Q: The target is the CRISPR-associated endonuclease Cas1 from Gammaproteobacteria: MNCLISFLNQLVYTVTRHETFKTHLDESLSFLHAPSSGRSSLSLDLSEPFKPILSDGLIFKLVRKNMLDDSWFDQKEGVCLLTETGRRNVAEQFATRLEEQYQEHSFREWLYQEALKIERHLLKVAEYQSFKRKI

The starting minibinder is: SLKALMYLLMILIDDPETDIEMLEFVRSMLEDMLKELENDPDSDEDDIQEVKDGIKEAKEVLKERRENQ

Predicted starting complex, target first:
């Protein structure tokens, strides 16, 4: 189970960074002179509310629907690893999960909307800093 | 769907944080998808070309990452 969680969280982080990139948030952070590590940390922080939905929720769906298969896992010496078959099936289910509708948006679209909210907040911070420099 | 899966695989290729093991997985998956598309008479030629382009990009990124290791 830990290997499944780790793989899914990696996918959530990657998608979050991509949706953040689509919004000009990266350009906004450059305007604020944020370091590259700050941008990566922001993507990790932004991803946290979506992990319960896109990682944990997908795992619970797979368990509930009896979709997990022993061929997805290779447990040697107490270490859980995803096989190539496991990674392929999980990636397919994750991609499908991203496009699931919740209210007016897919989960992927909700990620984009959340990144837009953060972008707007950062622009307000930049405006304040510009005013402060004039004083 | 094919569009949803291609979306995920292409962002994995483009992300500089994606490690070699994940890139190898992406390349392998794209190659399997190409085989499936080429064997399906209903396949859209644009989809086939998109997958071919993805395979080429994955191989180029892998080459660059291995040289930097």
């Amino acid at each position: 189970m830990n290997c499944l969680i780790s793989f899914l969280n990696q996918l959530v982080y990657t998608v979050t960074r991509h949706e953040t990139f689509k919004t000009h948030l990266d350009e906004s952070l450059s305007f604020l002179h944020a370091p590259s590590s700050g941008r990566s940390s922001l993507s990790l922080d932004l991803s946290e509310p979506f992990k319960p939905i896109l990682s944990d929720g997908l795992i619970f769906k797979l368990v509930r629907k009896n979709m997990l298969d022993d061929s997805w896992f290779d447990q040697k010496e107490g270490v859980c690893l995803l096989t190539e078959t496991g990674r392929r099936n999980v990636a397919e289910q994750f991609a499908t999960r991203l496009e699931e509708q919740y209210q007016e948006h897919s989960f992927r679209e909700w990620l984009y909307q959340e990144a837009l909210k953060i972008e707007r907040h950062l622009l307000k911070v930049a405006e304040y800093q510009s005013f402060k420099r004039k004083i | 769907s094919l569009k949803a899966l291609m979306y995920l695989l292409m962002i994995l290729i483009d992300d500089p944080e994606t490690d070699i093991e994940m890139l190898e997985f992406v390349r392998s998956m794209l190659e399997d998808m190409l085989k499936e598309l080429e064997n399906d008479p209903d396949s859209d030629e644009d989809d086939i070309q998109e997958v071919k382009d993805g395979i080429k990009e994955a191989k180029e990124v892998l080459k660059e990452r291995r040289e930097n290791q």

A: Every structure and effect described here is computed rather than measured.

Q: Up, down, or flat: predicted binding after L5W+D15L in the binder?

A: Far down. In the starting design, L5 on the first helix rests against the target's E92, while loop residue D15 touches target T14 and forms a salt bridge with target R17. The variant has no reliable pose. Added bulk or lost charge could be responsible.

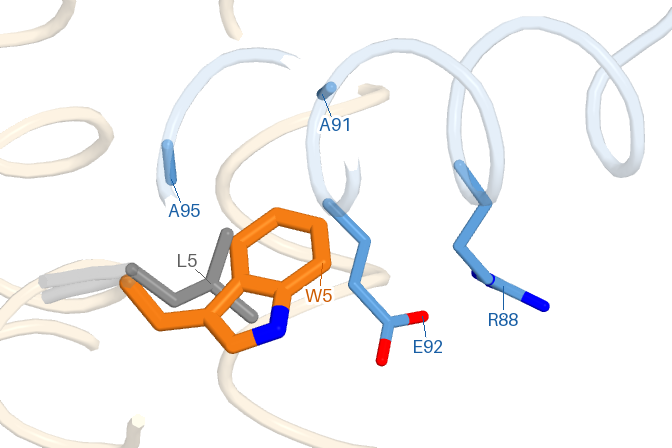
L5W is shown with the old side chain in gray, the new one in orange, and target R88, A91, E92 and A95 in blue. In every panel, a dashed line is a polar contact in that particular model; the text goes by what most predictions agree on, which may be fewer bonds.

Q: Is predicted binding preserved in the D32F variant?

A: No, it's greatly reduced. D32, on the binder's second helix, makes a salt bridge with the target's R88. Phenylalanine still lies against that arginine, but the binder's pose shifts. A neutral ring seems a poor substitute for the negative charge here.

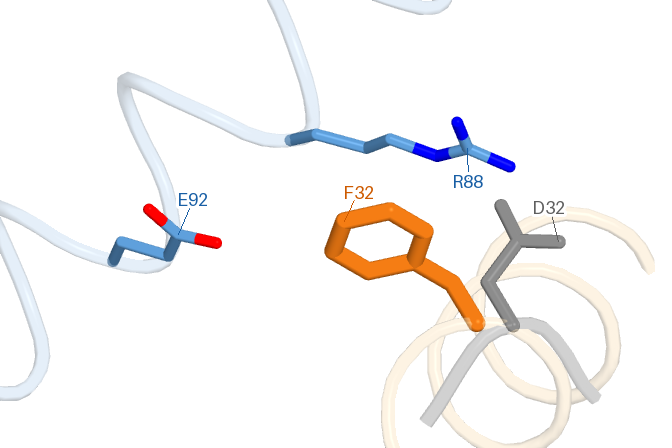
D32F is shown with target R88 and E92.

Q: If Y7E were made, would modelled binding suffer?

A: No, it would hold about steady, and the starting design stays the incumbent. Y7, on the first helix, hydrogen-bonds to target E19 and leans on target R108. Glutamate gives up both and sits near the similarly charged target E99, which suggests that the tyrosine's contacts are dispensable.

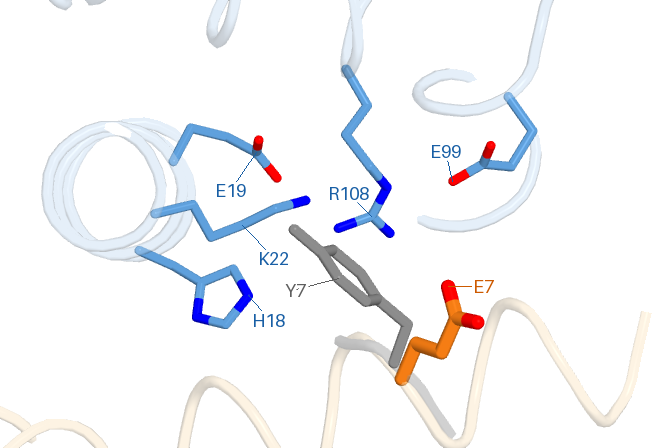
Y7E is shown with target E19, E99 and R108.

Q: Judge the D15P+D19N variant: does predicted binding drop?

A: Yes, it drops steeply, and the binder can't be placed with confidence. Of these two loop residues, D19 only grazes target Q10, whereas D15 engages target T14 and R17. Proline removes the charge and restricts the backbone, making it the likelier cause, though the pair leaves that unproven.

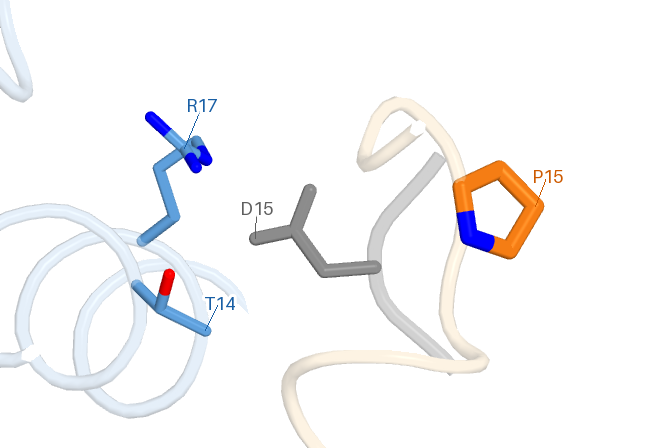
D15P is overlaid on the earlier design's pose beside target T14 and R17.

Q: Is L12S+M29K a predicted upgrade over the incumbent?

A: No, it's a downgrade. L12 on the first helix nestles against target L11 and T14, while serine scarcely reaches T14. On the second helix, K29 keeps methionine's contacts with target R88 and E92 and adds a salt bridge to E92. Binder A4 and Y7 also gain contacts with target E99 and L98, respectively. The lost hydrophobic packing may outweigh those gains.

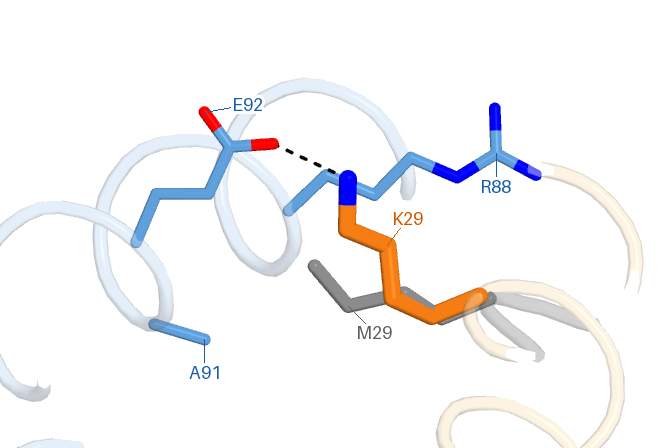
M29K is shown with target R88, A91 and E92.

Q: Is computed binding better after K3R+L5F, or not?

A: Better, yes, and this becomes the incumbent. Neither lysine nor arginine at first-helix position 3 holds a lasting contact with the target. F5 keeps leucine's contact with target E92 and also reaches A91. Elsewhere, the backbone of binder S1 gains a hydrogen bond to target T96, and binder M29 meets target E84. The broad ring plausibly covers the target helix better, but neither replacement is tested alone.

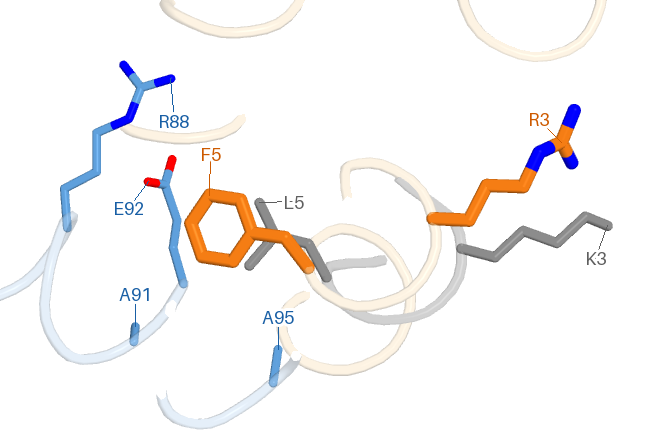
K3R+L5F is shown with target R88, A91, E92 and A95.

Q: Up, down, or flat: expected binding after F25Y?

A: Down. F25 on the second helix lies against target R87, R88 and A91, and tyrosine retains only R87. Binder E17 gains polar bonds to target Y13 and R17, but the binder loses S1's bond to target T96 and E21's salt bridge to target R87. The added hydroxyl may fit poorly where the plain ring sits.

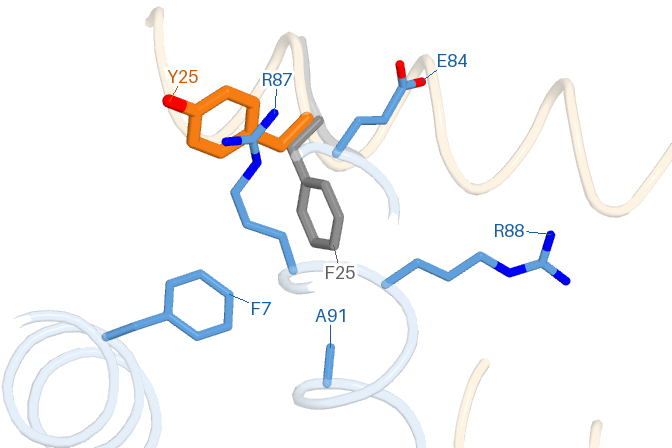
F25Y is shown with target F7, R87, R88 and A91.

Q: Is modelled binding preserved in the A4W+M22S variant?

A: No, it's sharply reduced, with no dependable pose. A4 on the first helix sits against target A95, and M22 on the second meets target F7 and Q10. Tryptophan might crowd one site, or small, polar serine might leave the other uncovered. Their effects can't be separated here.

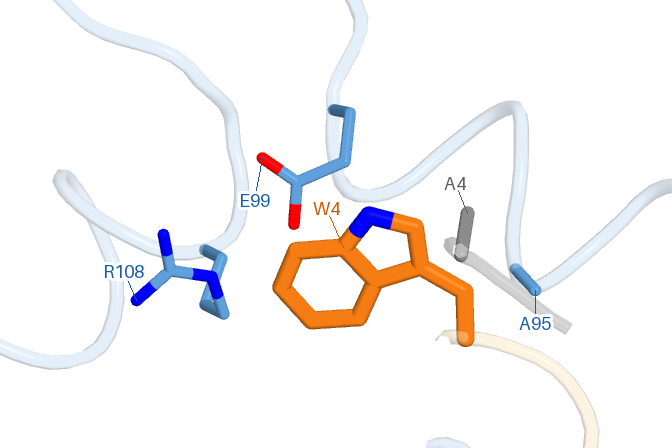
A4W is shown with target A95, E99 and R108.

Q: If S1Y were made, would predicted binding suffer?

A: Yes, badly. S1, at the binder's tip, bonds to target T96 through its backbone, and with tyrosine the whole placement becomes uncertain. Tyrosine has the same backbone, so that contact doesn't explain the result. The large ring may be hard to accommodate.

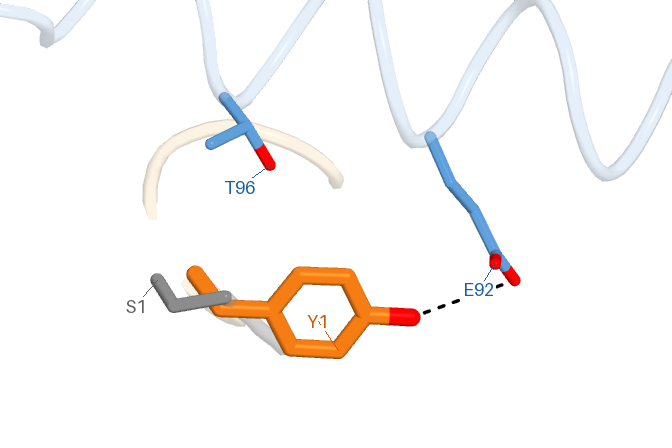
S1Y is shown with target E92 and T96.

Q: Judge the S28T variant: does computed binding drop?

A: No, it holds roughly steady, and the incumbent stays. S28 on the second helix hydrogen-bonds to target E84, which threonine only brushes. That bond appears to contribute little.

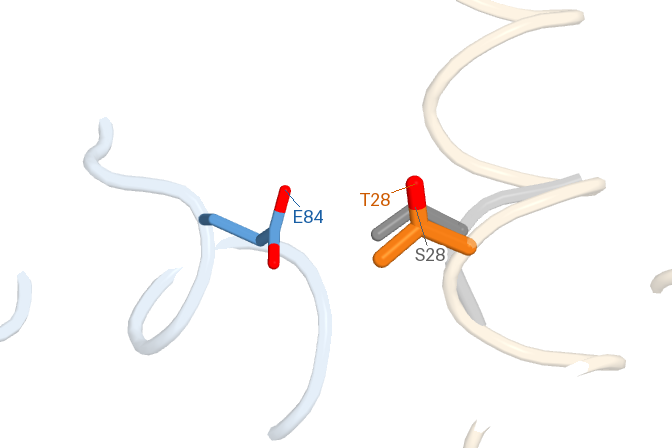
S28T is shown with target E84.

Q: Is F5Y an upgrade over the incumbent for predicted binding?

A: No, it's a large downgrade. Both rings touch target A91 and E92, so the immediate contacts offer no explanation. Nearby, binder L8 loses target A95, binder S1 loses target T96, and binder Y7 switches its hydrogen bond from target H18 to E19. Perhaps accommodating the hydroxyl disturbs how the first helix sits.

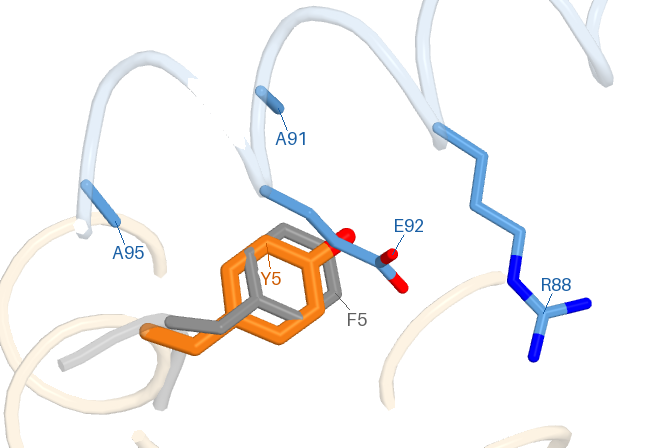
F5Y is shown with target A91, E92 and A95.

Q: Is modelled binding better after I11M, or not?

A: Better, yes, so I11M joins K3R+L5F in the incumbent. On the first helix, isoleucine contacts target T14 and H18, whereas methionine contacts V15 and H18. Binder D15 gains a hydrogen bond to target T14, while binder Y7 loses its bond to target H18. The longer, unbranched chain may settle more easily against the hydrophobic valine.

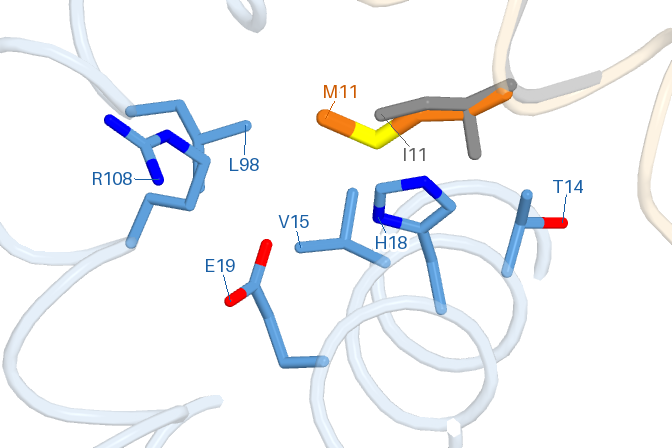
I11M is shown with target T14, V15 and H18.

Q: Up, down, or flat: predicted binding after A4R+E21D?

A: Essentially flat, so neither is kept. Binder R4 retains alanine's contact with target A95 and extends to E99. On the second helix, E21 hardly reaches target R87, while D21 forms a salt bridge with it. Binder S1 loses its bond to target T96, and the new contacts bring no evident net benefit.

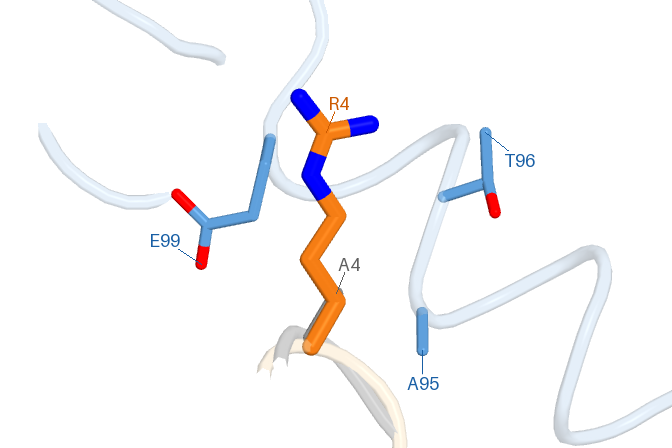
A4R is shown with target A95, T96 and E99.

Q: Is expected binding preserved in the D15Q variant?

A: No, it's much reduced. Binder D15 has a hydrogen bond to target T14 and a salt bridge to target R17. Glutamine touches both, plus target H18, but makes neither bond. A new salt bridge from binder E17 to target R17 fails to compensate, suggesting that the short acidic side chain matters at position 15 itself.

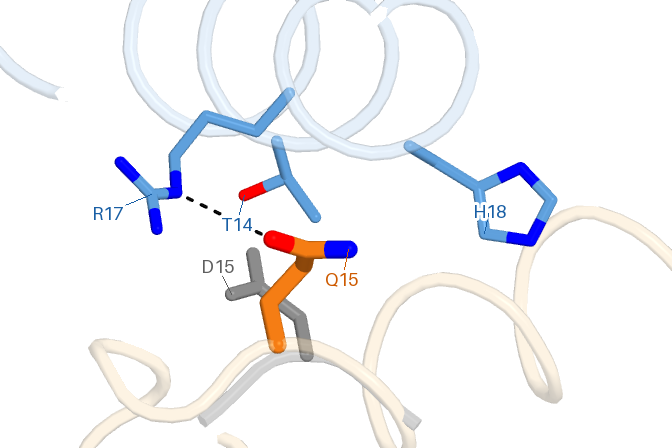
D15Q is shown with target T14, R17 and H18.

Q: If A4R were made alone, would computed binding suffer?

A: No, it would stay about level, leaving the incumbent unchanged. Arginine trades alanine's contact with target A95 for one with E99, and binder S1 again loses its bond to target T96. Position 4 apparently tolerates a long, flexible side chain, and that backbone bond seems inessential.

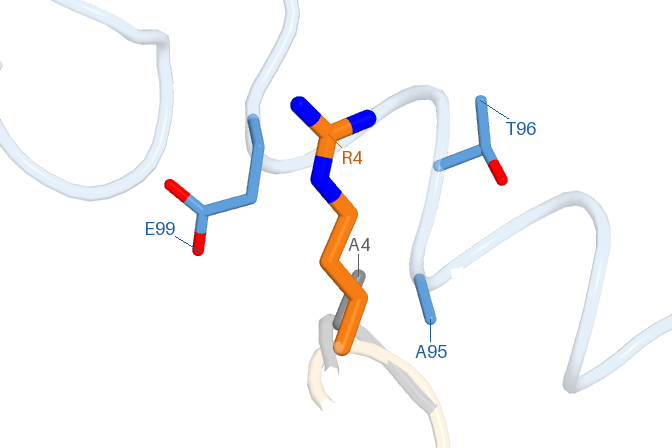
A4R alone is shown with target A95, T96 and E99.

Q: Judge the L12N+D32Y variant: does predicted binding drop?

A: Yes, it drops heavily, and no trustworthy pose emerges. Asparagine puts a polar group where binder L12 meets target L11 and T14. Binder D32 now sits near the like charge of target E84, so its earlier salt bridge can't simply be the explanation. Both replacements resemble ones in earlier losing variants, and either could contribute.

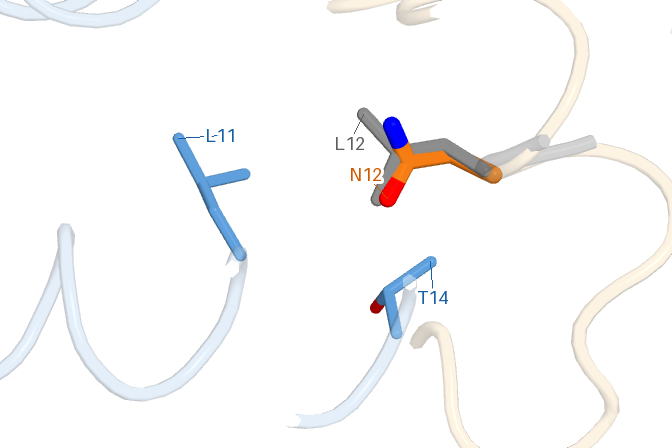
L12N is overlaid on the earlier design's pose beside target L11 and T14.

Q: Which design comes out best overall?

A: K3R+L5F+I11M, which has a confidently modelled interface and is predicted to bind better than the start: SLRAFMYLLMMLIDDPETDIEMLEFVRSMLEDMLKELENDPDSDEDDIQEVKDGIKEAKEVLKERRENQ

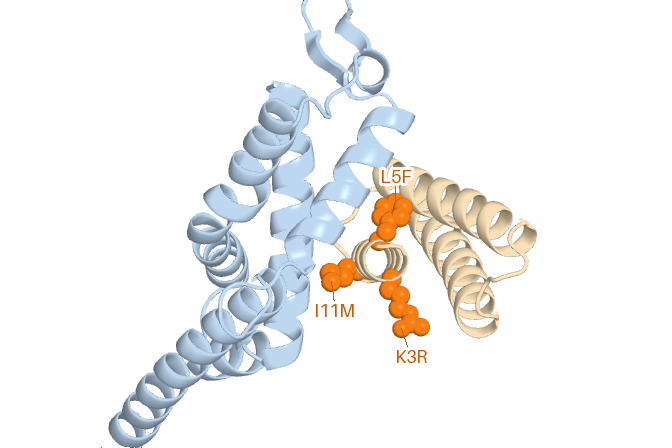
The final complex is shown with the target in pale blue, the binder in pale orange, and the K3R+L5F+I11M side chains as orange spheres.

Q: What does this target want from a binder?

A: The predictions favor a hydrophobic face spread over two helices. On the first, binder F5 and L8 cover the target's A91, E92, F94 and A95, flexible M11 reaches target V15 and H18, and L12 meets target L11 and T14. On the second, binder M22, F25 and M29 cover target F7, E84, R87 and R88. The case for L8 rests on contacts alone, and L12, M22 and M29 change only alongside other replacements.

Between the helices, they favor aspartate at binder position 15, paired with target T14 and R17. Every variant lacking it fares far worse. There is more latitude at binder positions 4, 7 and 28, where arginine, glutamate and threonine, respectively, make little difference.

They disfavor tyrosine in place of phenylalanine at binder positions 5 and 25, and the aromatic replacements tried at 1 and 32. Less certainly, since the evidence comes from pairs, they also disfavor tryptophan at 4 or 5 and small polar side chains at 12 or 22.